Student: The target is ketopantoate hydroxymethyltransferase from Bacillaceae.

Target sequence: MDINKLATQLGISVPDINTIRQTVVTQAFENNIGVRALVLLSQYPFLIIGPIAEVVSDYLVIEAEITNITELDGEKFRVHIDDIEVFYIEKENRPIPDIRNGMND

Starting minibinder: DDADALRELFAFDVEDDNYSNVFYFDFDDDEDVTVTVYLDYNPLVGIVRLIFVDDDGDSVEFVFIDPDPDGPRRFSPWTLDVVLRLVRELFLQ

Folding the sequences together gives this model.
Amino acid sequence: MDINKLATQLGISVPDINTIRQTVVTQAFENNIGVRALVLLSQYPFLIIGPIAEVVSDYLVIEAEITNITELDGEKFRVHIDDIEVFYIEKENRPIPDIRNGMND
Amino acid sequence: DDADALRELFAFDVEDDNYSNVFYFDFDDDEDVTVTVYLDYNPLVGIVRLIFVDDDGDSVEFVFIDPDPDGPRRFSPWTLDVVLRLVRELFLQ
Repeated sequence: MDINKLATQLGISVPDINTIRQTVVTQAFENNIGVRALVLLSQYPFLIIGPIAEVVSDYLVIEAEITNITELDGEKFRVHIDDIEVFYIEKENRPIPDIRNGMND
Repeated sequence: DDADALRELFAFDVEDDNYSNVFYFDFDDDEDVTVTVYLDYNPLVGIVRLIFVDDDGDSVEFVFIDPDPDGPRRFSPWTLDVVLRLVRELFLQ
């Protein structure tokens, strides 16, 4: 029995999982403004590496230092958090490398 | 291959609450690097955390966002390949 079934049986309202997920994800980015992140999108193969600029509502704004489309390097992207499949927030002793060199193999 | 091995890490029972699992994953390349993978799934949040730890205990964490928490977890082969490439680069000198 999941928590939503239990809440329904007890007549209690619980926020849906999508709302909880969006809050957790936006808070993770908001807590790391200025830190470099890697973001991979779910709907098309697009990679963004760069500092987190801001979080506005349910959008991440990221300054793309590196993308898998070189012509887009240096652009600011507004990414809806529901379009993110994976993210990694840069750890101080593990800088995100330019992994494009291996992506076109 | 490594991408298929990683995909199999996400094939766990979706009816488990607060599921965590430990898998051992060895990269077969010219560098002698062994990385242990920990998977932490929180169904109340709909997030899968993959934590890669080297022999010295240093770690990196990737957050995978589960688009359908009630269905099978499917992440694109391209995404899994990028993550594996990044993990190799992060743990190589």

All structures and binding outcomes here are computed, not measured.

The first step is V45T/D58E/R85E. Binder V45 packs on target I20 and V24, D58 forms salt bridges with target K91 and R94, and R85 hydrogen-bonds to the target's G102 backbone. What happens?

Tutor: The edits are predicted to be neutral, so the start remains the running best. All three new residues only graze the target, which suggests that the original contacts are dispensable.

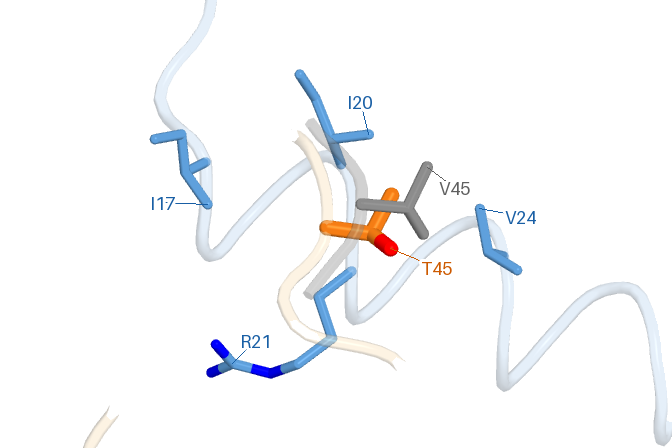
Binder edit V45T near target I20 and V24, with the old side chain gray, the new one orange and target residues blue. These views use one predicted model apiece and draw its polar contacts as dashes; the text goes by what most predictions agree on, which may be fewer bonds.

Student: What about V63H/P67H/L86T? Binder V63 pairs backbones with target F87, loop residue P67 has no steady contact, and helix residue L86 rests on target L38 and P97.

Tutor: Computed binding goes up, making this the running best. H63 keeps the pairing, T86 retains only L38, and H67 hydrogen-bonds to the backbone of target D82 and I84. A longer side chain reaching out from that loop may help, but no edit is isolated.

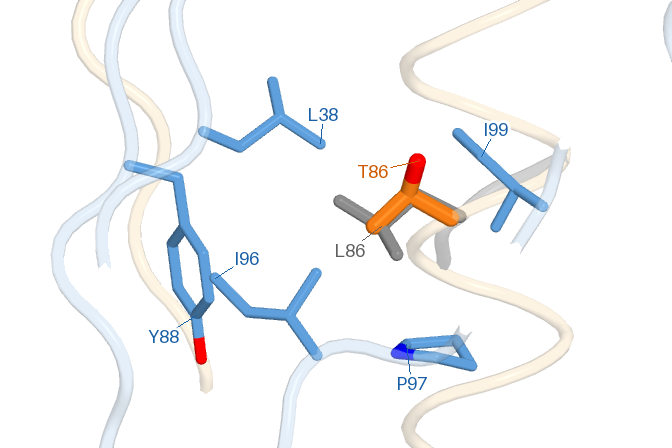
L86T beside target L38 and P97.

Student: Next is V45I/F62L/F91S. Binder V45 touches target I20 and V24, strand residue F62 lies on target Y88, and helix residue F91 on target R94.

Tutor: Predicted affinity is far lower, and we discard the edits. I45 adds target R21 and L62 still meets Y88, but S91 has no steady contact, and binder D58 loses its salt bridges. Removing aromatic surface around Y88 and R94 is a plausible cause.

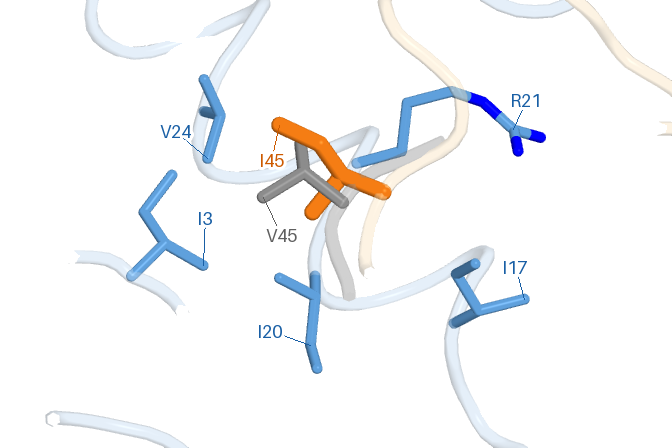
V45I beside target I20, R21 and V24.

Student: And I65L/D81K? Binder I65 packs on target R21, I84 and F87 and pairs backbones with target E85, while binder D81 has no stable partner.

Tutor: Computed binding is about the same, so the running best stays. L65 keeps the pairing and trades F87 for target V25 and E85, while K81 finds no partner. The site seems to accept either hydrophobic shape.

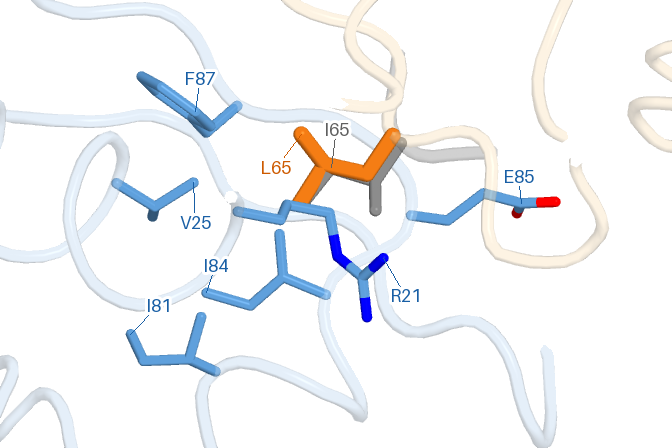
I65L among target R21, V25, I84 and F87.

Student: In R49T/T86V/L90I, binder R49 makes no lasting contact, T86 touches target L38, and L90 packs on target Y88, R94 and P97. How does that fare?

Tutor: It ties with the running best in silico and is set aside. T49 stays unengaged, binder V86 adds target P97 and I99, and I90 lets go of P97. The packing gained and lost along the helix may cancel.

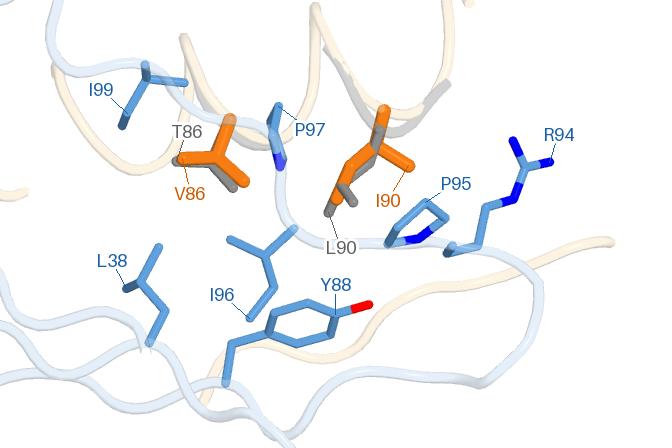
L90I/T86V facing target L38, Y88, R94 and P97.

Student: What of S59E/I65L? Binder S59 makes a backbone hydrogen bond with target K91, and I65 sits against target R21, I84 and F87.

Tutor: Predicted affinity holds level, and neither edit is kept. E59 preserves the bond, as a main-chain interaction can when the side chain changes. L65 shifts from R21 toward target V25, apparently an even exchange.

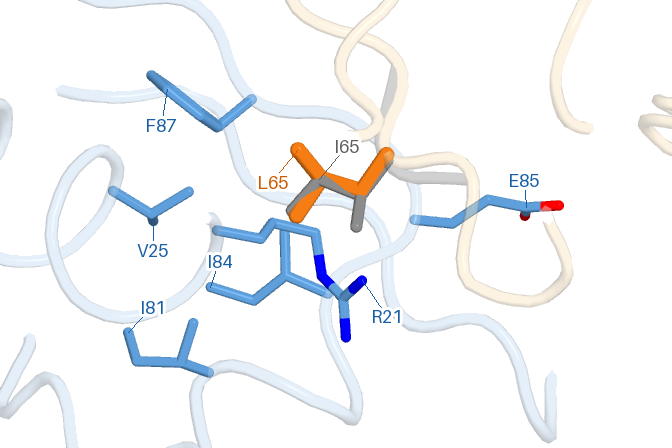
I65L near target R21, V25 and I84.

Student: Then D40R/L44K. Binder D40 has no steady contact, and L44 only brushes target I17 and I20.

Tutor: This pair is predicted to be neutral and is not retained. R40 remains unengaged and K44 is as marginal as the leucine, so the added positive charge probably has little to act on.

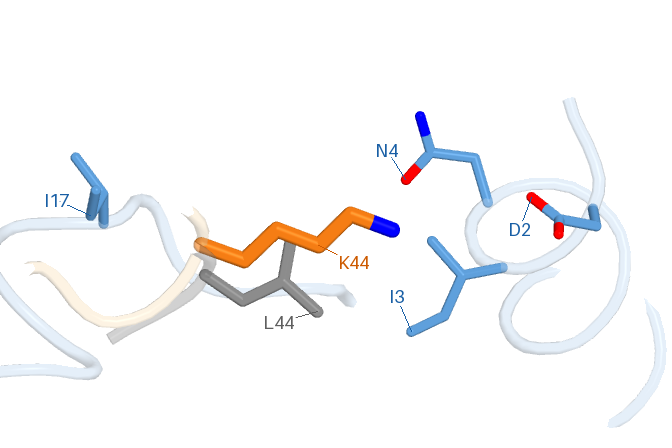
L44K near target I3 and I17.

Student: How about I65L/E89K? Binder I65 contacts target R21, I84 and F87, and helix residue E89 leans on target P97.

Tutor: The model sees little difference, leaving the running best in place. L65 again reaches target V25, and K89 still leans on P97. Tolerating a charge reversal suggests that this contact uses the side chain's carbons.

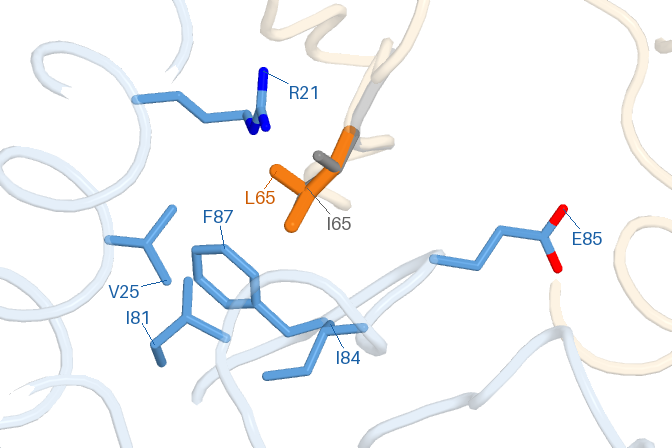
I65L beside target V25, I84 and F87.

Student: Consider D58E/S59E. Binder D58 bridges to target K91 and R94, and S59 has its backbone bond with K91.

Tutor: Computed binding hardly moves, so both are dropped. E59 keeps the backbone bond, but E58 bridges only to R94, which loses contact with binder D54 and F91. This charge network seems able to rearrange cheaply, as exposed salt bridges often do.

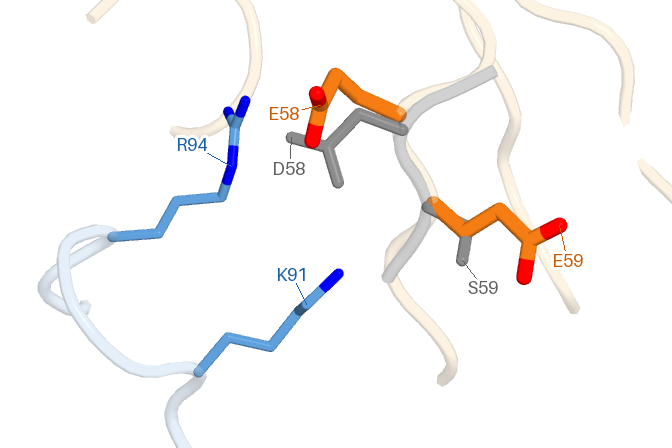
D58E/S59E beside target K91 and R94.

Student: What does E89V/F91D do? Binder E89 packs on target P97, and F91 on target R94.

Tutor: It underperforms in silico and is rejected. V89 still touches P97, but D91 scarcely reaches R94 despite their opposite charges, and binder Q93 loses target P95. Both designs lacking F91 have fallen back, so its ring may support this end of the interface, though it never changes alone.

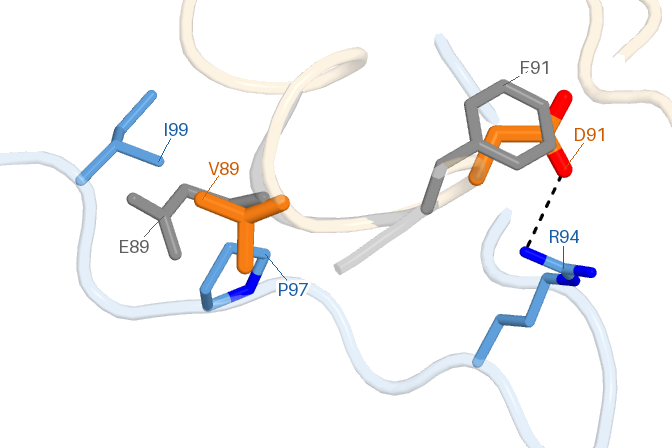
E89V/F91D near target R94 and P97.

Student: Now F62Y/T86V, where binder F62 rests on target Y88 and T86 on target L38.

Tutor: Predicted affinity is essentially unchanged, and so is the running best. Y62 covers target V86 and Y88, while the new valine touches target I99 instead of L38. Tyrosine probably serves because it preserves the aromatic ring.

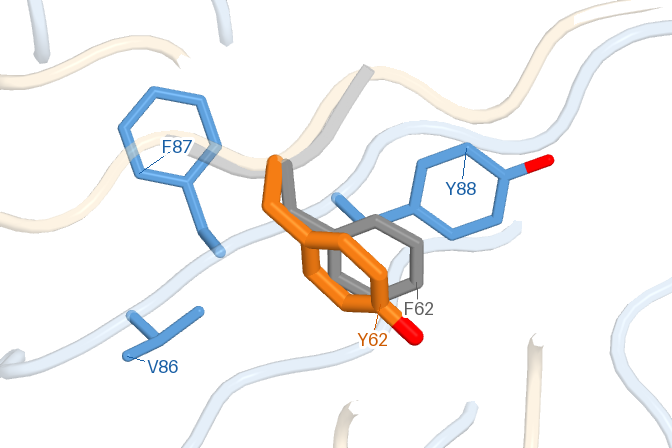
F62Y against target V86 and Y88.

Student: What about D58A/R74H/L90A? Binder D58 bridges to target K91 and R94, R74 skims target E85, and L90 packs on target Y88, R94 and P97.

Tutor: The design is predicted to bind about as well, and is not adopted. A58 touches R94 without salt bridges, H74 stays marginal, and A90 makes only glancing contact. Binder T86 now reaches Y88, which may compensate, but the contacts don't fully explain such tolerance.

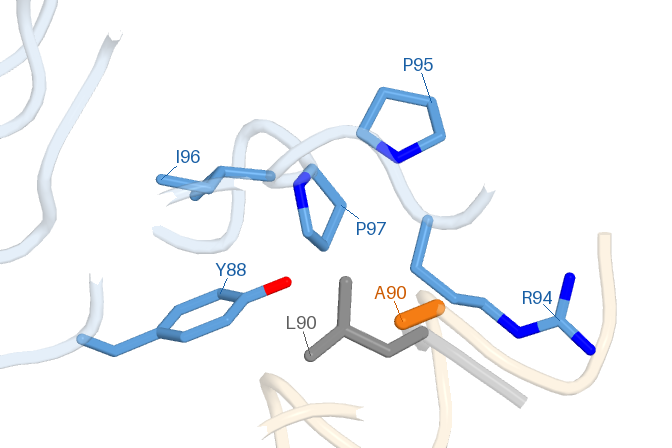
L90A facing target Y88, R94 and P97.

Student: And D58E/I65V? Binder D58 has those same salt bridges, and I65 packs on target R21, I84 and F87.

Tutor: The effect is neutral in silico, so nothing carries forward. E58 barely reaches R94. V65 loses I84 but keeps R21, F87 and the backbone pairing with target E85. A smaller aliphatic residue seems sufficient while that pairing holds.

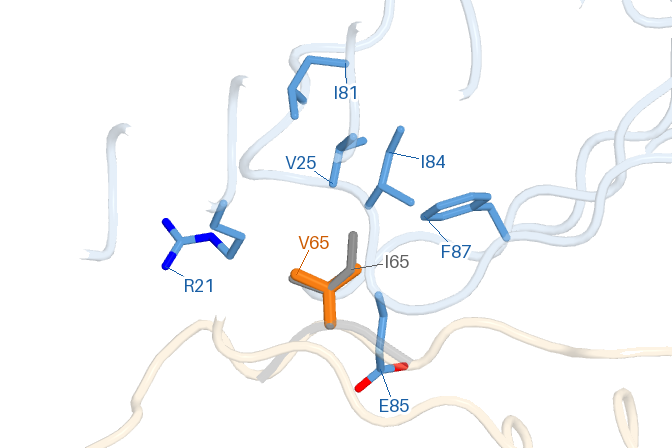
I65V near target R21, E85 and F87.

Student: Next, F62P/P69V. Binder F62 lies on target Y88, and loop residue P69 touches target I17.

Tutor: Computed binding goes down sharply, and the pair is discarded. No reliable bound arrangement emerges, so there are no contacts to read. Proline lacks a backbone NH and may distort the strand that pairs with the target, though P69V could contribute.

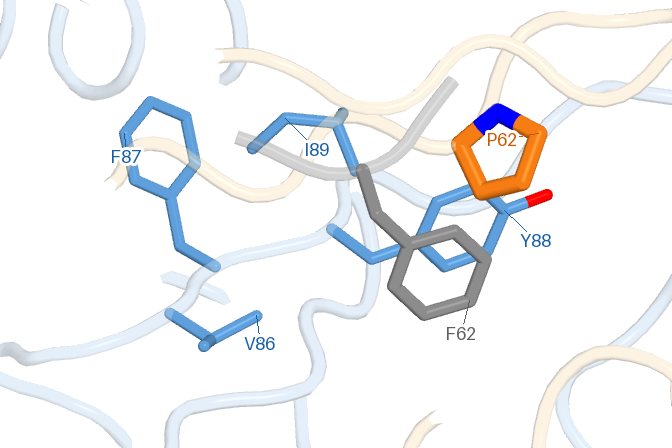
F62P near target V86, F87 and Y88, with the variant laid onto the earlier design's pose.

Student: How does S59Y/H67M compare? Binder S59 has its backbone bond with target K91, and H67 bonds to the backbone of target D82 and I84.

Tutor: Predicted binding is comparable, and the running best stands. Y59 keeps its bond, while M67 gives up the histidine's bonds and packs on target R21. Those bonds therefore look optional, perhaps because another contact can substitute.

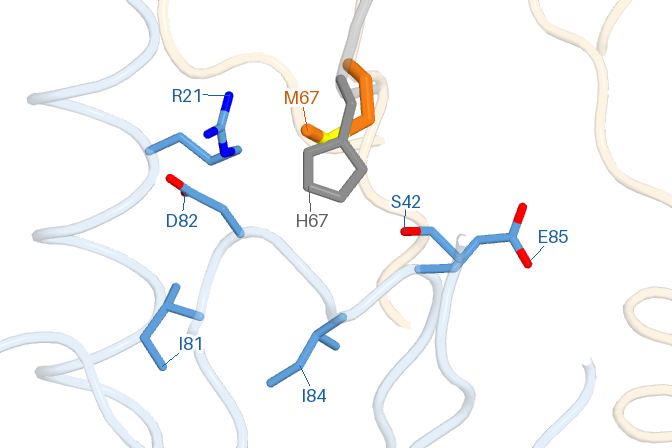
H67M near target R21, D82 and I84.

Student: Then I65L/E89A, with binder I65 on target R21, I84 and F87, and E89 on target P97.

Tutor: Predicted affinity is neither higher nor lower, so we leave these out. L65 again picks up target V25, and even A89 reaches P97, suggesting that position needs neither length nor charge.

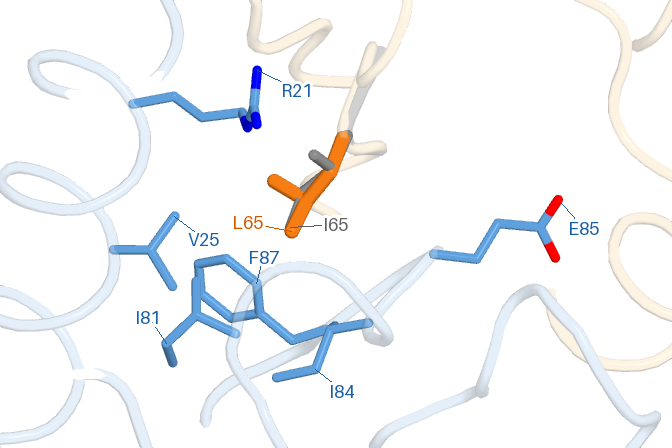
I65L among target V25, I84, E85 and F87.

Student: What about H67A/R85E/L90P? Binder H67 bonds to the target's D82 and I84 backbone, R85 to its G102 backbone, and L90 packs on target Y88, R94 and P97.

Tutor: The combination is predicted to be strongly deleterious and is dropped. A67 loses steady contact, binder E85 packs on target I99, G102 and M103 without the bond, and P90 retains only R94. Since alanine at 90 and R85E were tolerated in other combinations, I suspect proline disturbs the helix, possibly compounded by the lost loop contact.

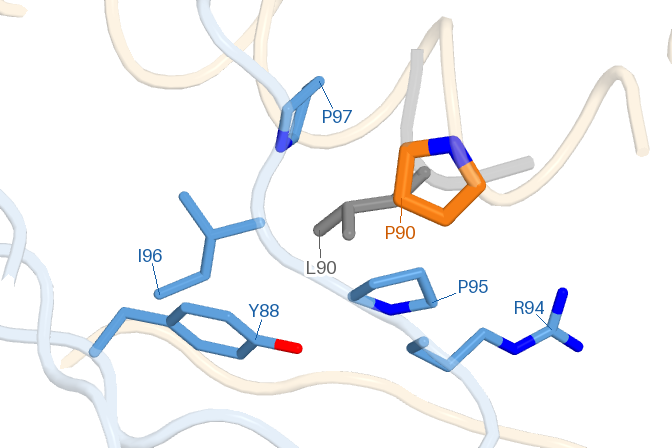
L90P beside target Y88, R94 and P97.

Student: And H63V/H67K? Binder H63 pairs with and packs on target F87, while H67 bonds to the backbone of target D82 and I84.

Tutor: It matches the running best in silico without replacing it. V63 preserves the F87 contacts, and K67 keeps the histidine's bonds while adding one to target S42. Reverting position 63 has no apparent cost, which suggests that the earlier gain came from 67 or 86.

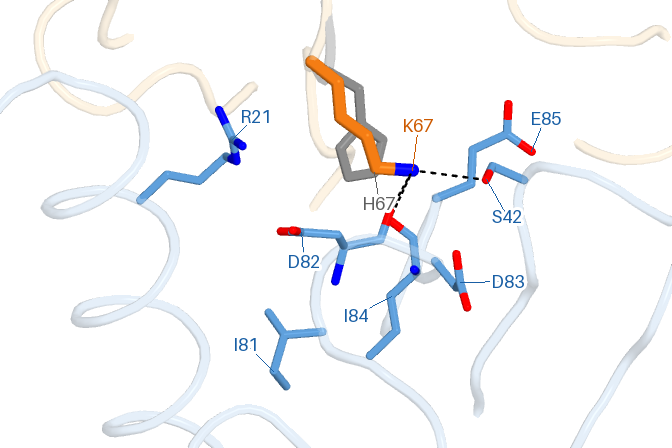
H67K near target S42, D82 and I84.

Student: What happens with L44K/V82G? Binder L44 grazes target I17 and I20, and helix residue V82 packs on target L40.

Tutor: This design is predicted to bind better and becomes the running best. K44 stays peripheral, and G82 only skims target L40, I99 and M103. Elsewhere, binder F62 gains target V86 and I65 gains target V25. L44K was neutral alongside D40R, which points tentatively to V82G. Removing bulk may let the helix settle, but similar contact gains appear in neutral steps, so the cause is uncertain.

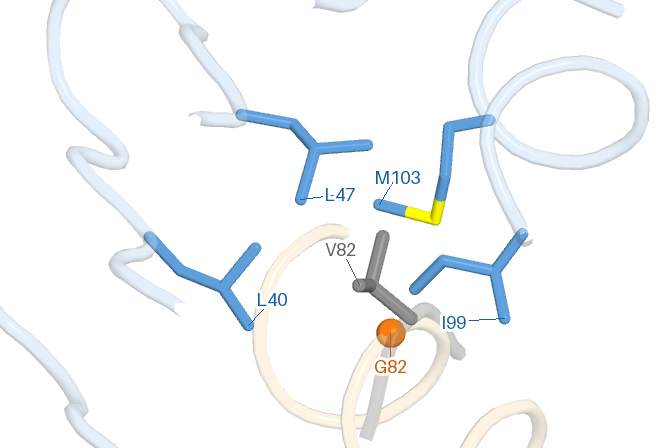
V82G facing target L40, I99 and M103.

Student: Which design is best overall?

Tutor: The one carrying L44K/V63H/P67H/V82G/L86T, which has a confidently modelled interface and higher predicted affinity than the start.

Final sequence: DDADALRELFAFDVEDDNYSNVFYFDFDDDEDVTVTVYLDYNPKVGIVRLIFVDDDGDSVEFHFIDHDPDGPRRFSPWTLDGVLRTVRELFLQ

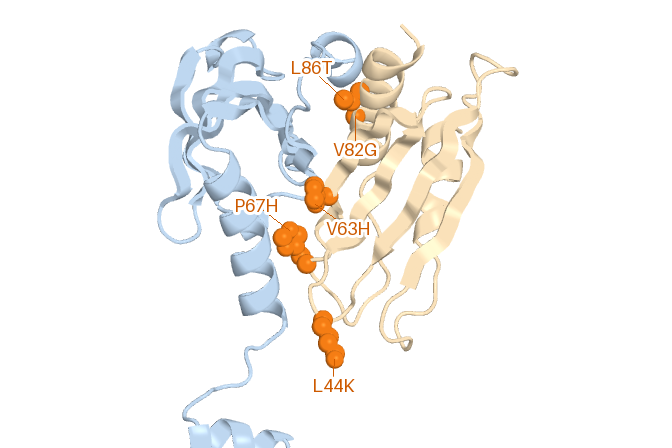
The final complex, with the target pale blue, the binder pale orange and side chains that differ from the start as orange spheres.

Student: What does this target want from a binder?

Tutor: The predictions favor a strand whose backbone pairs with target E85 and F87 through binder positions 65 and 63. They favor an aromatic residue at 62 against target V86 and Y88, an aliphatic one at 65, and a side chain at 67 long enough to reach the target, such as histidine, lysine or methionine.

On the binder's helix, W78 lies against target L40, P45, F46, L47 and M103, and T79 hydrogen-bonds to target E85, though neither is tested by an edit. The predictions favor keeping F91 against target R94 and, tentatively, glycine at 82. Binder positions 58, 59 and 89 tolerate varied chemistry, and extra charge at the edges brings no clear computed benefit.

What they disfavor is proline in the strand at 62 or the helix at 90, and a small polar residue at 91, with the caution that each appears only alongside other edits.